The target is a chitin-binding type-2 domain-containing protein from spider mites (Tetranychidae), and the sequence used may cover only one domain of it.

Target sequence: MKYSYIFFAVIIAVVCARSVREKRQAEAYTLPDGIEFILNAPLVTKFRCEAAGYYADIDNNCQLFHICDVSTNPRGVSEIRQYTFACGNQTIFNQLTMTCSTPEESIPCDLAPQFYSFNTKIGLEKTPFHTDEELANAAQYVPARAKLLKN

Starting design, a 73-residue minibinder: PKEKILREIMKFLEKVAEEGGYDEKEAEYYANQVEKATGSKLPKMLMKNLVKEVAKGRSLDMVESDLKKILDV

Co-folded model of the target and the binder:
């Protein structure tokens, strides 16, 4: 009887925590009125945070991006918060630079996952965000930069 | 306190939009205020990016909405 209550209480707590997390992630897609006129296709709300960082939303053609923030509440429990943002008109989120920019100055949206590891650079002090080698290797994918490399 | 920081940031961003540029040390100061207010380096980087976007002509109304979201205002 005593162990049955404890087991039941743990299951309820796990189910309740999962439900709250899903509701918070869905609420992140609260975007400004008129977003449907900026997006090239109907809004897709499939992205869910799994790790801290900035993530291009490939399902929305990188016209949205997410900030996944992991924090510990006062009770020592880890929480993931998802913040979803729209890039300005005619721009996309460039995973290389972690900024919205024109497609001509951005890596292709499809390639964003190749640059997710750059999230480990966020917050590092007294070092450039990119090494010269990283920029040189990425330049072939950026239309405006690839044009300059044809010498 | 978060409301006050937001008002100060918006005043700074209005200057950035008017001048089409910004002082790097002032931008860093407000980015540090965002980190302090949120306890996170991730909103700090967003703040730095928003300053650059405003200098390039991005709407202040859109930027204010983004800042309210991350500052929980």
């Amino acid at each position: 009887m005593k162990y049955s209550y404890i087991f039941f209480a743990v299951i309820i707590a796990v189910v309740c925590a999962r439900s709250v997390r899903e509701k918070r992630q869905a609420e992140a897609y609260t975007l400004p009125d008129g977003i449907e006129f900026i997006l090239n296709a109907p809004l897709v709300t499939k992205f869910r945070c799994e790790a801290a960082g900035y993530y291009a939303d490939i399902d929305n053609n990188c016209q949205l991006f997410h900030i996944c923030d992991v924090s510990t509440n006062p009770r020592g429990v880890s929480e993931i918060r998802q913040y979803t943002f729209a890039c300005g008109n005619q721009t996309i989120f460039n995973q290389l630079t972690m900024t919205c920019s024109t497609p001509e100055e951005s890596i292709p949206c499809d390639l964003a996952p190749q640059f997710y590891s750059f999230n480990t650079k966020i917050g590092l002090e007294k070092t450039p965000f990119h090494t010269d080698e990283e920029l040189a290797n990425a330049a072939q994918y950026v239309p405006a930069r690839a044009k300059l490399l044809k010498n | 306190p978060k409301e006050k920081i937001l008002r100060e940031i918006m005043k700074f961003l209005e200057k950035v939009a008017e001048e089409g540029g910004y002082d790097e040390k002032e931008a860093e100061y407000y980015a540090n205020q965002v980190e302090k207010a949120t306890g996170s380096k991730l909103p700090k980087m967003l703040m730095k990016n928003l300053v650059k976007e405003v200098a390039k002509g991005r709407s202040l109304d859109m930027v204010e909405s983004d800042l309210k979201k991350i500052l929980d205002v």

The site is a largely hydrophobic surface formed by the target's strands, including Tyr54, Phe65, Ile67, Tyr83 and Phe85, with the acidic Asp69 alongside. The starting binder meets it mainly through helices 3 and 4. The structures and binding outcomes here all come from prediction, and none has been measured. Each design is made from, and compared with, the best one so far, called the parent.

## Design 1: positions 40 and 46

With Ser40 to Asn and Leu46 to Glu, the design is predicted to bind far less well than the parent, which stays. In the parent, binder Ser40 hydrogen-bonds from a loop to target Asp69, while Leu46 in helix 3 rests against target Phe65, Ile67 and Phe85. The variant cannot be placed on the target reliably, so its contacts are unknown. Burying a carboxylate among hydrophobic residues is a plausible cause, though the two substitutions are not separated.

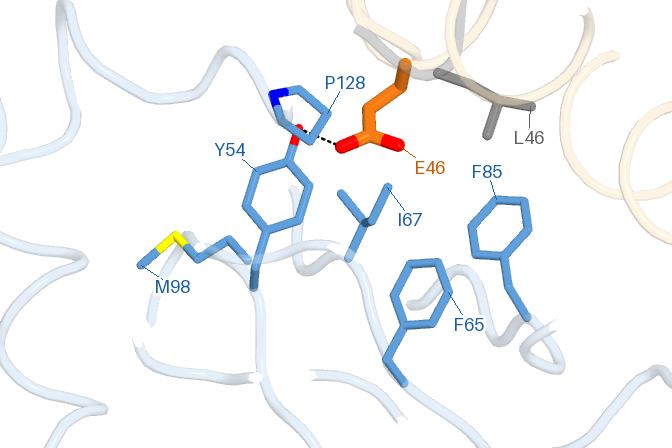
Binder Leu46 to Glu, with the old side chain in gray, the new one in orange, and target residues including Tyr54, Phe65, Ile67 and Phe85 in blue. Only one of the repeated predictions is pictured each time, with dashes for its possible hydrogen bonds; the description keeps to bonds found in a majority of the models.

## Design 2: positions 1 and 65

Pro1 to Ser together with Ser65 to Phe improves predicted affinity, and both are carried forward. Binder position 1 has no lasting contact in either form. On helix 4, Ser65 also has none, but its replacement lies against target Thr30, Leu31 and Pro32. Binder Lys69 also gains a hydrogen bond to the backbone of target Ala28. The ring's coverage of this target loop is the likelier source of the gain.

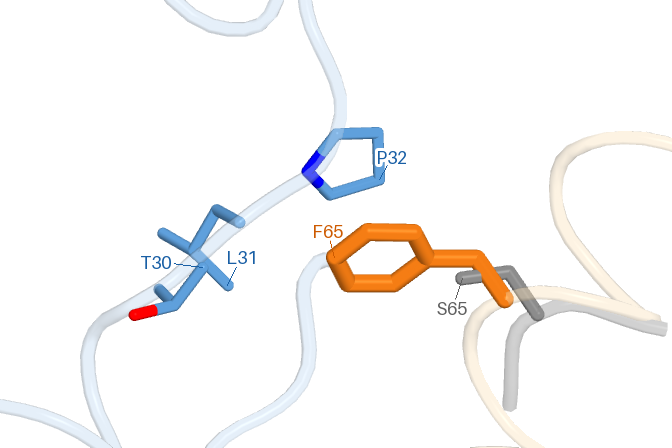
Binder Ser65 to Phe, with target Thr30, Leu31 and Pro32.

## Design 3: positions 27 and 65

For Ala27 to Val with Phe65 to Ser, the computed verdict is weaker binding, and neither is kept. Binder position 27, in helix 2, makes no consistent contact before or after. Serine at binder position 65 gives up the packing against the target loop and only grazes Pro32, which supports the inference that the ring is useful.

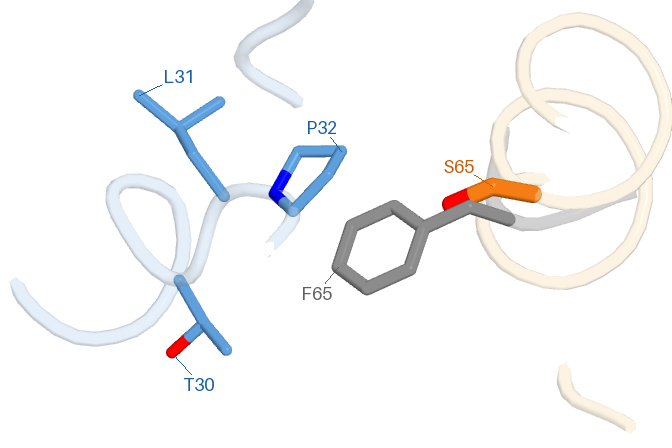
Binder Phe65 to Ser, with target Thr30, Leu31 and Pro32.

## Design 4: positions 42 and 58

Leu42 to Arg with Arg58 to Ser greatly impairs modelled binding, so the parent stays. Binder Leu42, in helix 3, nestles among target Gly53, Tyr54, Ile67, Asp69 and Ile122. Arginine keeps most of that packing, forms a salt bridge with Asp69 and hydrogen-bonds to the backbone of target Cys68. In a binder loop, Ser58 loses the hydrogen bond that Arg58 makes to the backbone of target Ala86. The new polar contacts may not repay the cost of partly burying a charge, although either substitution could contribute.

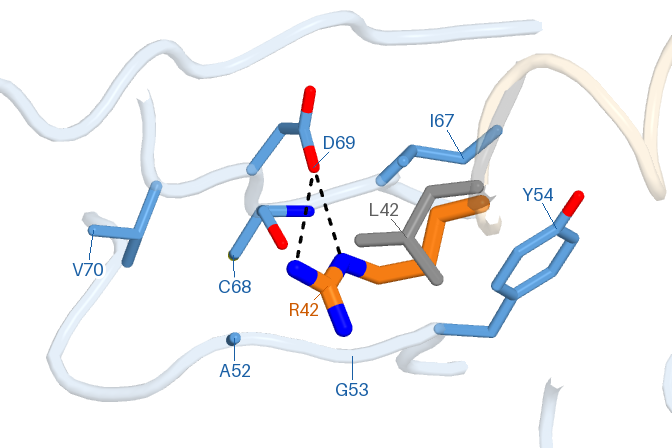
Binder Leu42 to Arg, with target residues including Gly53, Tyr54, Ile67, Cys68 and Asp69.

## Design 5: positions 58 and 65

Change Arg58 to Ile and Phe65 to Lys, and the binder ends up far weaker in the prediction. Both are dropped. Isoleucine cannot supply the hydrogen bond to target Ala86, and lysine merely brushes target Pro32 and Asp33, forming no salt bridge. Binder Lys69 also loses its packing against target Tyr83. A flexible, charged chain seems a poor replacement for the ring, though the loss belongs to the pair.

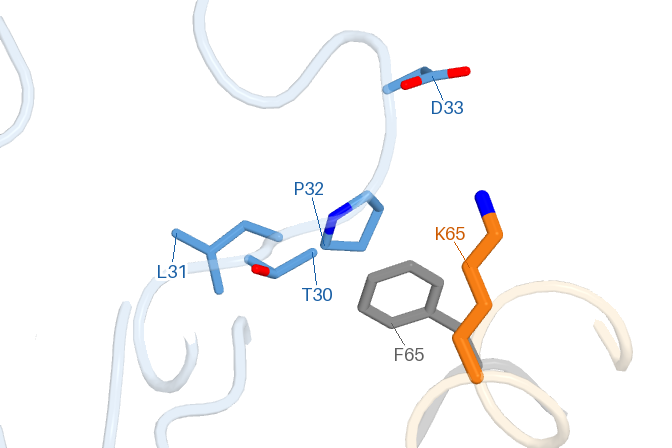
Binder Phe65 to Lys, with target Thr30, Leu31, Pro32 and Asp33.

## Design 6: position 69

If Lys69 to Ser were adopted, binding would be expected to suffer severely, so lysine stays. From helix 4, binder Lys69 hydrogen-bonds to the backbone of target Ala28, Thr30 and Thr84 and lies along Tyr83 and Phe85. Serine retains only a faint contact with Tyr83, and new packing between binder Met62 and target Pro32 does not compensate. Lysine appears to do two jobs here: its hydrocarbon stem covers aromatic rings while its amine reaches backbone carbonyls.

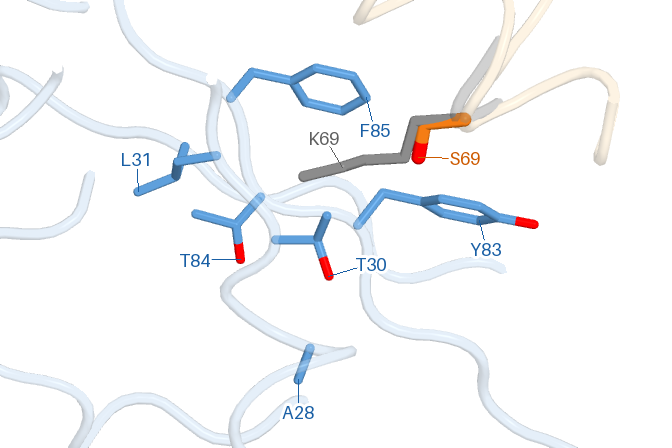
Binder Lys69 to Ser, with target residues including Ala28, Thr30, Tyr83, Thr84 and Phe85.

## Design 7: position 43

With Pro43 to Phe, the design is predicted to outperform the parent, and it becomes the new parent. Proline at this helix 3 position hardly reaches target Asp69, whereas phenylalanine packs against target Ile67, Asp69 and Tyr83. Binder Leu42 gives up its contact with Asp69, and binder Ile70 its contact with Tyr83. The ring probably more than repays these losses by covering hydrophobic surface that proline cannot reach.

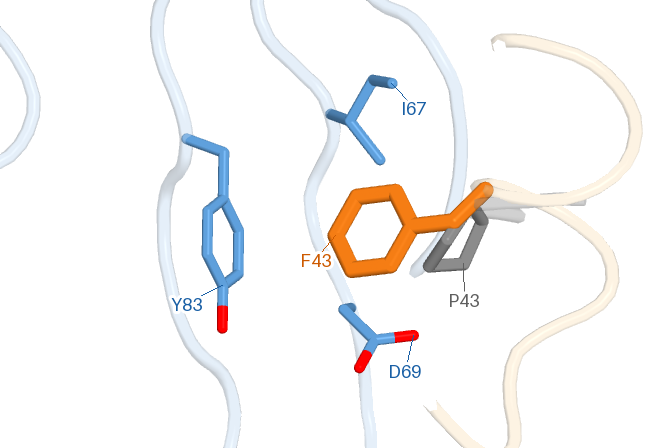
Binder Pro43 to Phe, with target Ile67, Asp69 and Tyr83.

## Design 8: position 46

Leu46 to Phe leaves predicted affinity about where it is, and leucine is retained. Both residues contact target Phe65, Ile67 and Phe85 and make a backbone hydrogen bond to Tyr54. Elsewhere, binder Glu53 gains a hydrogen bond to the backbone of target Cys100, and binder Met62 meets target Ala86 as Arg58 loses its bond there. The patch seems to accept a larger hydrophobic residue without rewarding it.

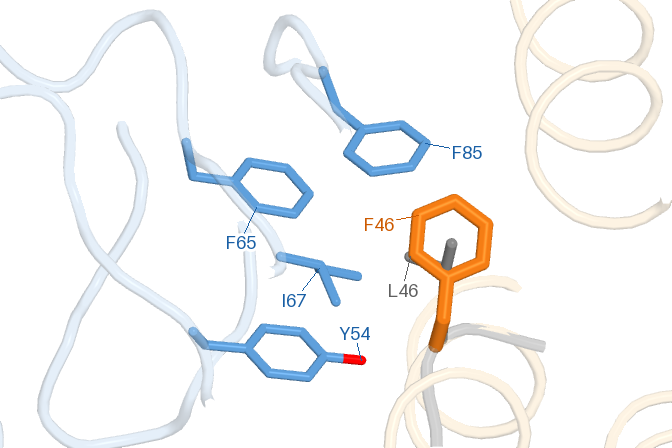
Binder Leu46 to Phe, with target Tyr54, Phe65, Ile67 and Phe85.

## Design 9: position 44

For Lys44 to Ala, the computed verdict is roughly neutral, and the parent stays. Binder Lys44, in helix 3, forms a salt bridge with target Glu125, while alanine has no lasting contact. The bridge apparently adds little, as is common when water competes for both charges.

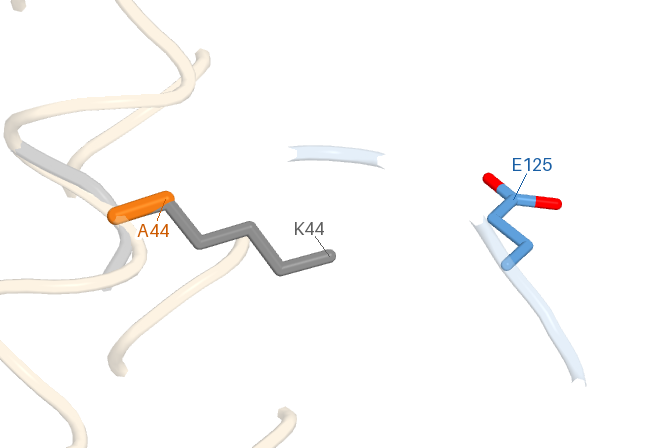
Binder Lys44 to Ala, with target Glu125.

## Design 10: positions 43 and 49

Phe43 to Glu with Asn49 to Arg sharply impairs predicted binding, and neither is kept. Glutamate removes the ring's packing and puts a negative charge near target Asp69. Further along helix 3, arginine trades the hydrogen bond from Asn49 to the backbone of target Met98 for contact with Thr99. Binder Leu42 regains its contact with Asp69. Charge repulsion and lost packing offer a ready explanation, but the missing hydrogen bond may also matter.

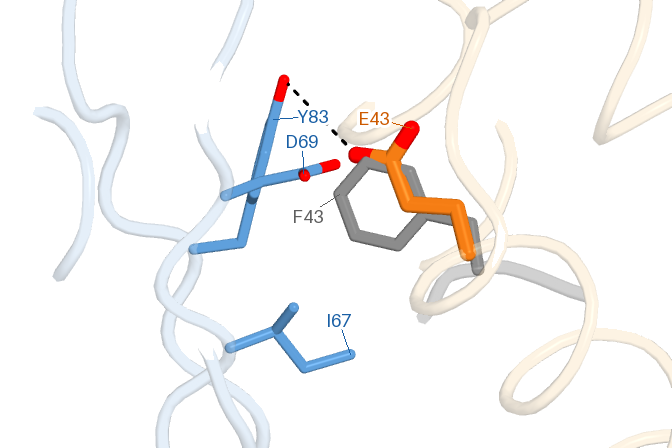
Binder Phe43 to Glu, with target Ile67, Asp69 and Tyr83.

## Design 11: positions 41 and 58

Change Lys41 to Asn and Arg58 to Gln, and the design is expected to bind much like the parent, which stays. In helix 3, the packing of Lys41 against target Gly123 fades to a light touch on Ile122 and Gly123. Binder Gln58 loses the bond to target Ala86 and just skims Gly88. Both original contacts look dispensable, which points to binder positions 42 and 65 as the likelier causes of the losses in designs 4 and 5, although those designs put different residues at 58.

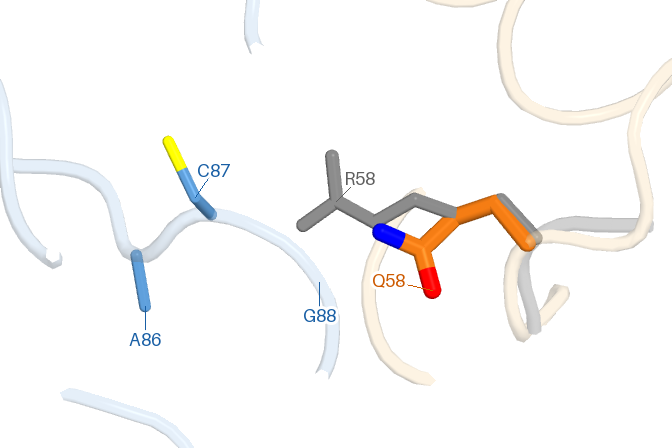
Binder Arg58 to Gln, with target Ala86, Cys87 and Gly88.

## Design 12: position 66

If Asp66 to Asn were adopted, predicted binding would be essentially untouched, and the parent is kept. This helix 4 residue sits against target Phe85 as either acid or amide. The two are similar in shape, so the charge seems unimportant to the contact.

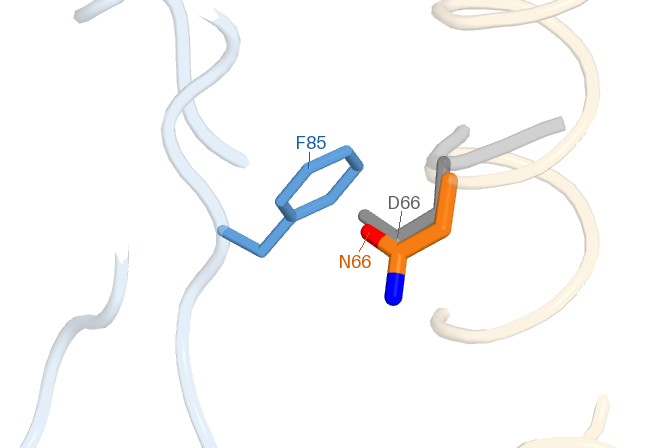
Binder Asp66 to Asn, with target Phe85.

## Design 13: position 43

With Phe43 to Tyr, the parent remains the better binder in the prediction and is retained. Tyrosine keeps the packing against target Ile67, Asp69 and Tyr83 and adds a hydrogen bond to Asp69. Binder Leu42 regains contact with that aspartate, while binder Ser40 loses its hydrogen bond to it. One bond thus replaces another, and the hydroxyl may cost more to strip of water than it returns.

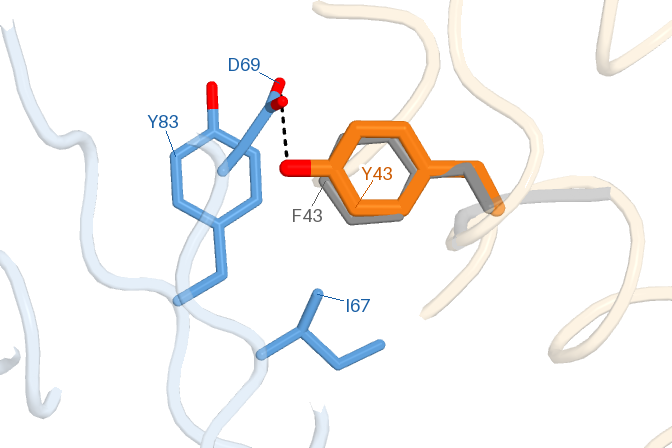
Binder Phe43 to Tyr, with target Ile67, Asp69 and Tyr83.

## Design 14: position 40

Ser40 to Val leaves modelled affinity about the same and is not carried forward. Valine rests against target Asp69 in place of serine's hydrogen bond. Binder Phe43 loses contact with Asp69, and binder Lys69 with target Tyr83. The serine's bond therefore looks optional, and its loss alone is unlikely to explain design 13.

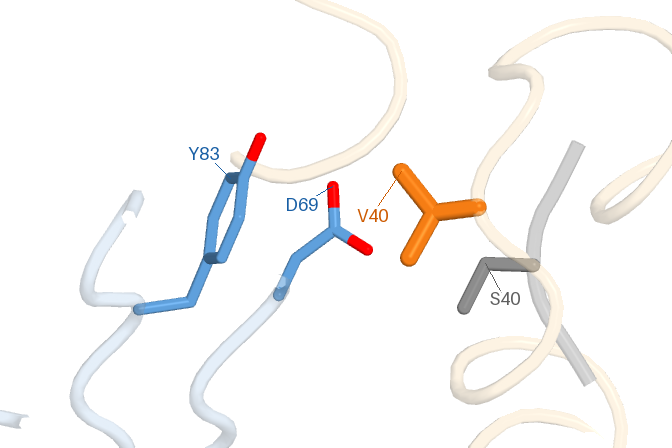
Binder Ser40 to Val, with target Asp69 and Tyr83.

## Design 15: positions 49 and 70

For Asn49 to Phe with Ile70 to Tyr, the computed verdict is much weaker binding, and both are dropped. Binder Phe49 exchanges the hydrogen bond to target Met98 for packing against target Phe65, Thr99 and Cys100. On helix 4, Tyr70 keeps isoleucine's contact with target Phe85 and adds Tyr83. Binder Ser40 loses its bond to target Asp69. The contacts do not readily explain so large a loss, though the rings may be too bulky or the asparagine's bond may be important.

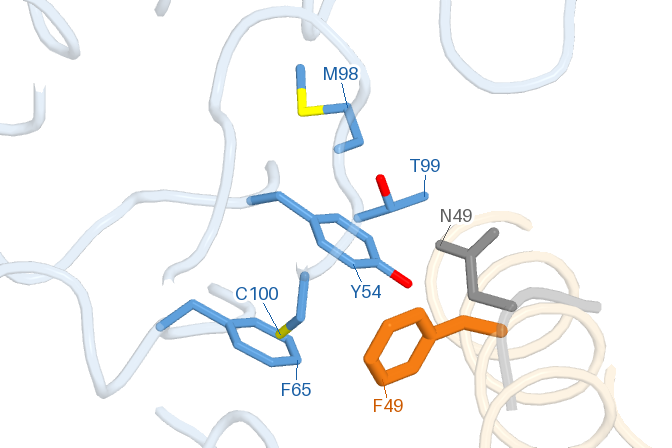
Binder Asn49 to Phe, with target Tyr54, Phe65, Met98, Thr99 and Cys100.

## Design 16: positions 45 and 69

Met45 to Ile with Lys69 to Phe severely impairs predicted binding, so the parent stays. Binder Met45, in helix 3, spans target Tyr54, Met98 and Ile122, but isoleucine holds only Tyr54. Binder Phe69 lies against target Glu27, Thr30, Tyr83 and Phe85, yet cannot make lysine's hydrogen bonds. Binder Phe43 also loses contact with target Asp69. The result fits a need for the lysine's amine, although the methionine's lost reach may share the blame.

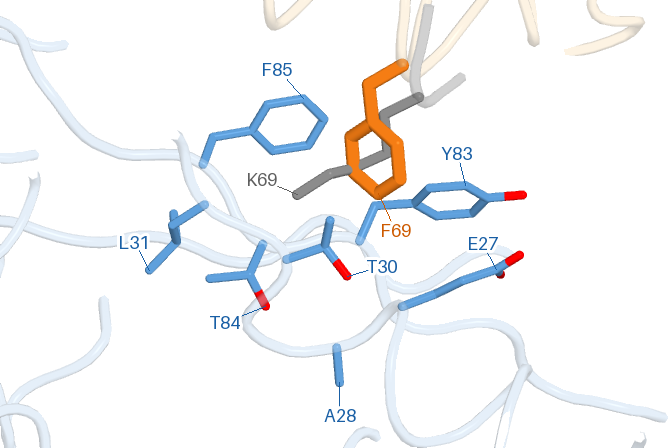
Binder Lys69 to Phe, with target residues including Glu27, Thr30, Tyr83 and Phe85.

## Design 17: positions 43 and 45

Change Phe43 to Leu and Met45 to Ile, and the binder is predicted to end up weaker. Neither is kept. Leucine still meets target Ile67 and Tyr83 but not Asp69, and isoleucine only grazes target Tyr54 and Ile122. Binder Ile70 regains contact with Tyr83, and binder Asp72 forms a salt bridge with target Arg81. Thinner packing along helix 3 probably outweighs these gains. Design 16 shares Met45 to Ile and falls further, suggesting that replacing Lys69 adds substantial harm there.

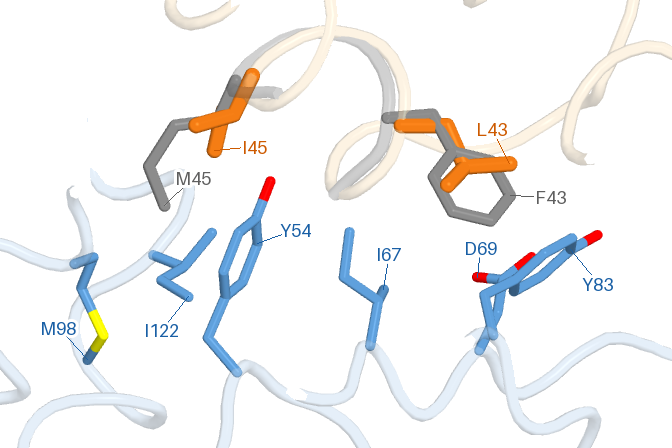
Binder Phe43 to Leu and Met45 to Ile, with target Tyr54, Ile67, Asp69, Tyr83, Met98 and Ile122.

## The resulting binder

The best overall is design 7, which carries Pro1 to Ser, Pro43 to Phe and Ser65 to Phe. It is predicted to bind far better than the starting design, and its interface is modelled with confidence.

Final sequence: SKEKILREIMKFLEKVAEEGGYDEKEAEYYANQVEKATGSKLFKMLMKNLVKEVAKGRSLDMVEFDLKKILDV

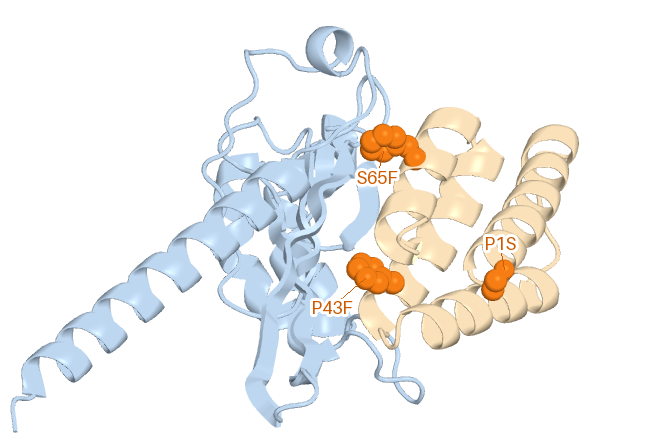
The whole final complex, with the target in pale blue, the binder in pale orange and the side chains that differ from the start as orange spheres.

## What this target wants

On helix 3, the predictions favor a hydrophobic face made of Leu42, Phe43, Met45 and Leu46, covering the target around Tyr54 and Ile67. Phenylalanine does better than proline or tyrosine at binder position 43, and about as well as leucine at 46. Binder Asn49, bonded to the target backbone, is worth keeping, although its replacements, like those of Leu42 and Met45, are tested only in pairs.

On helix 4, the predictions favor Lys69, with its length and its hydrogen bonds to the target backbone. Paired substitutions also support phenylalanine at binder position 65, against the target loop from Thr30 to Pro32. Binder positions 40, 41, 44, 58 and 66 each tolerate at least one alternative.

The predictions argue against charges at binder positions 42, 43, 46 and 65, including an acid beside target Asp69, against shortening Lys69, and against adding rings at 49 and 70 together. They favor well-fitted nonpolar packing over an extra hydrogen bond or salt bridge to target Asp69.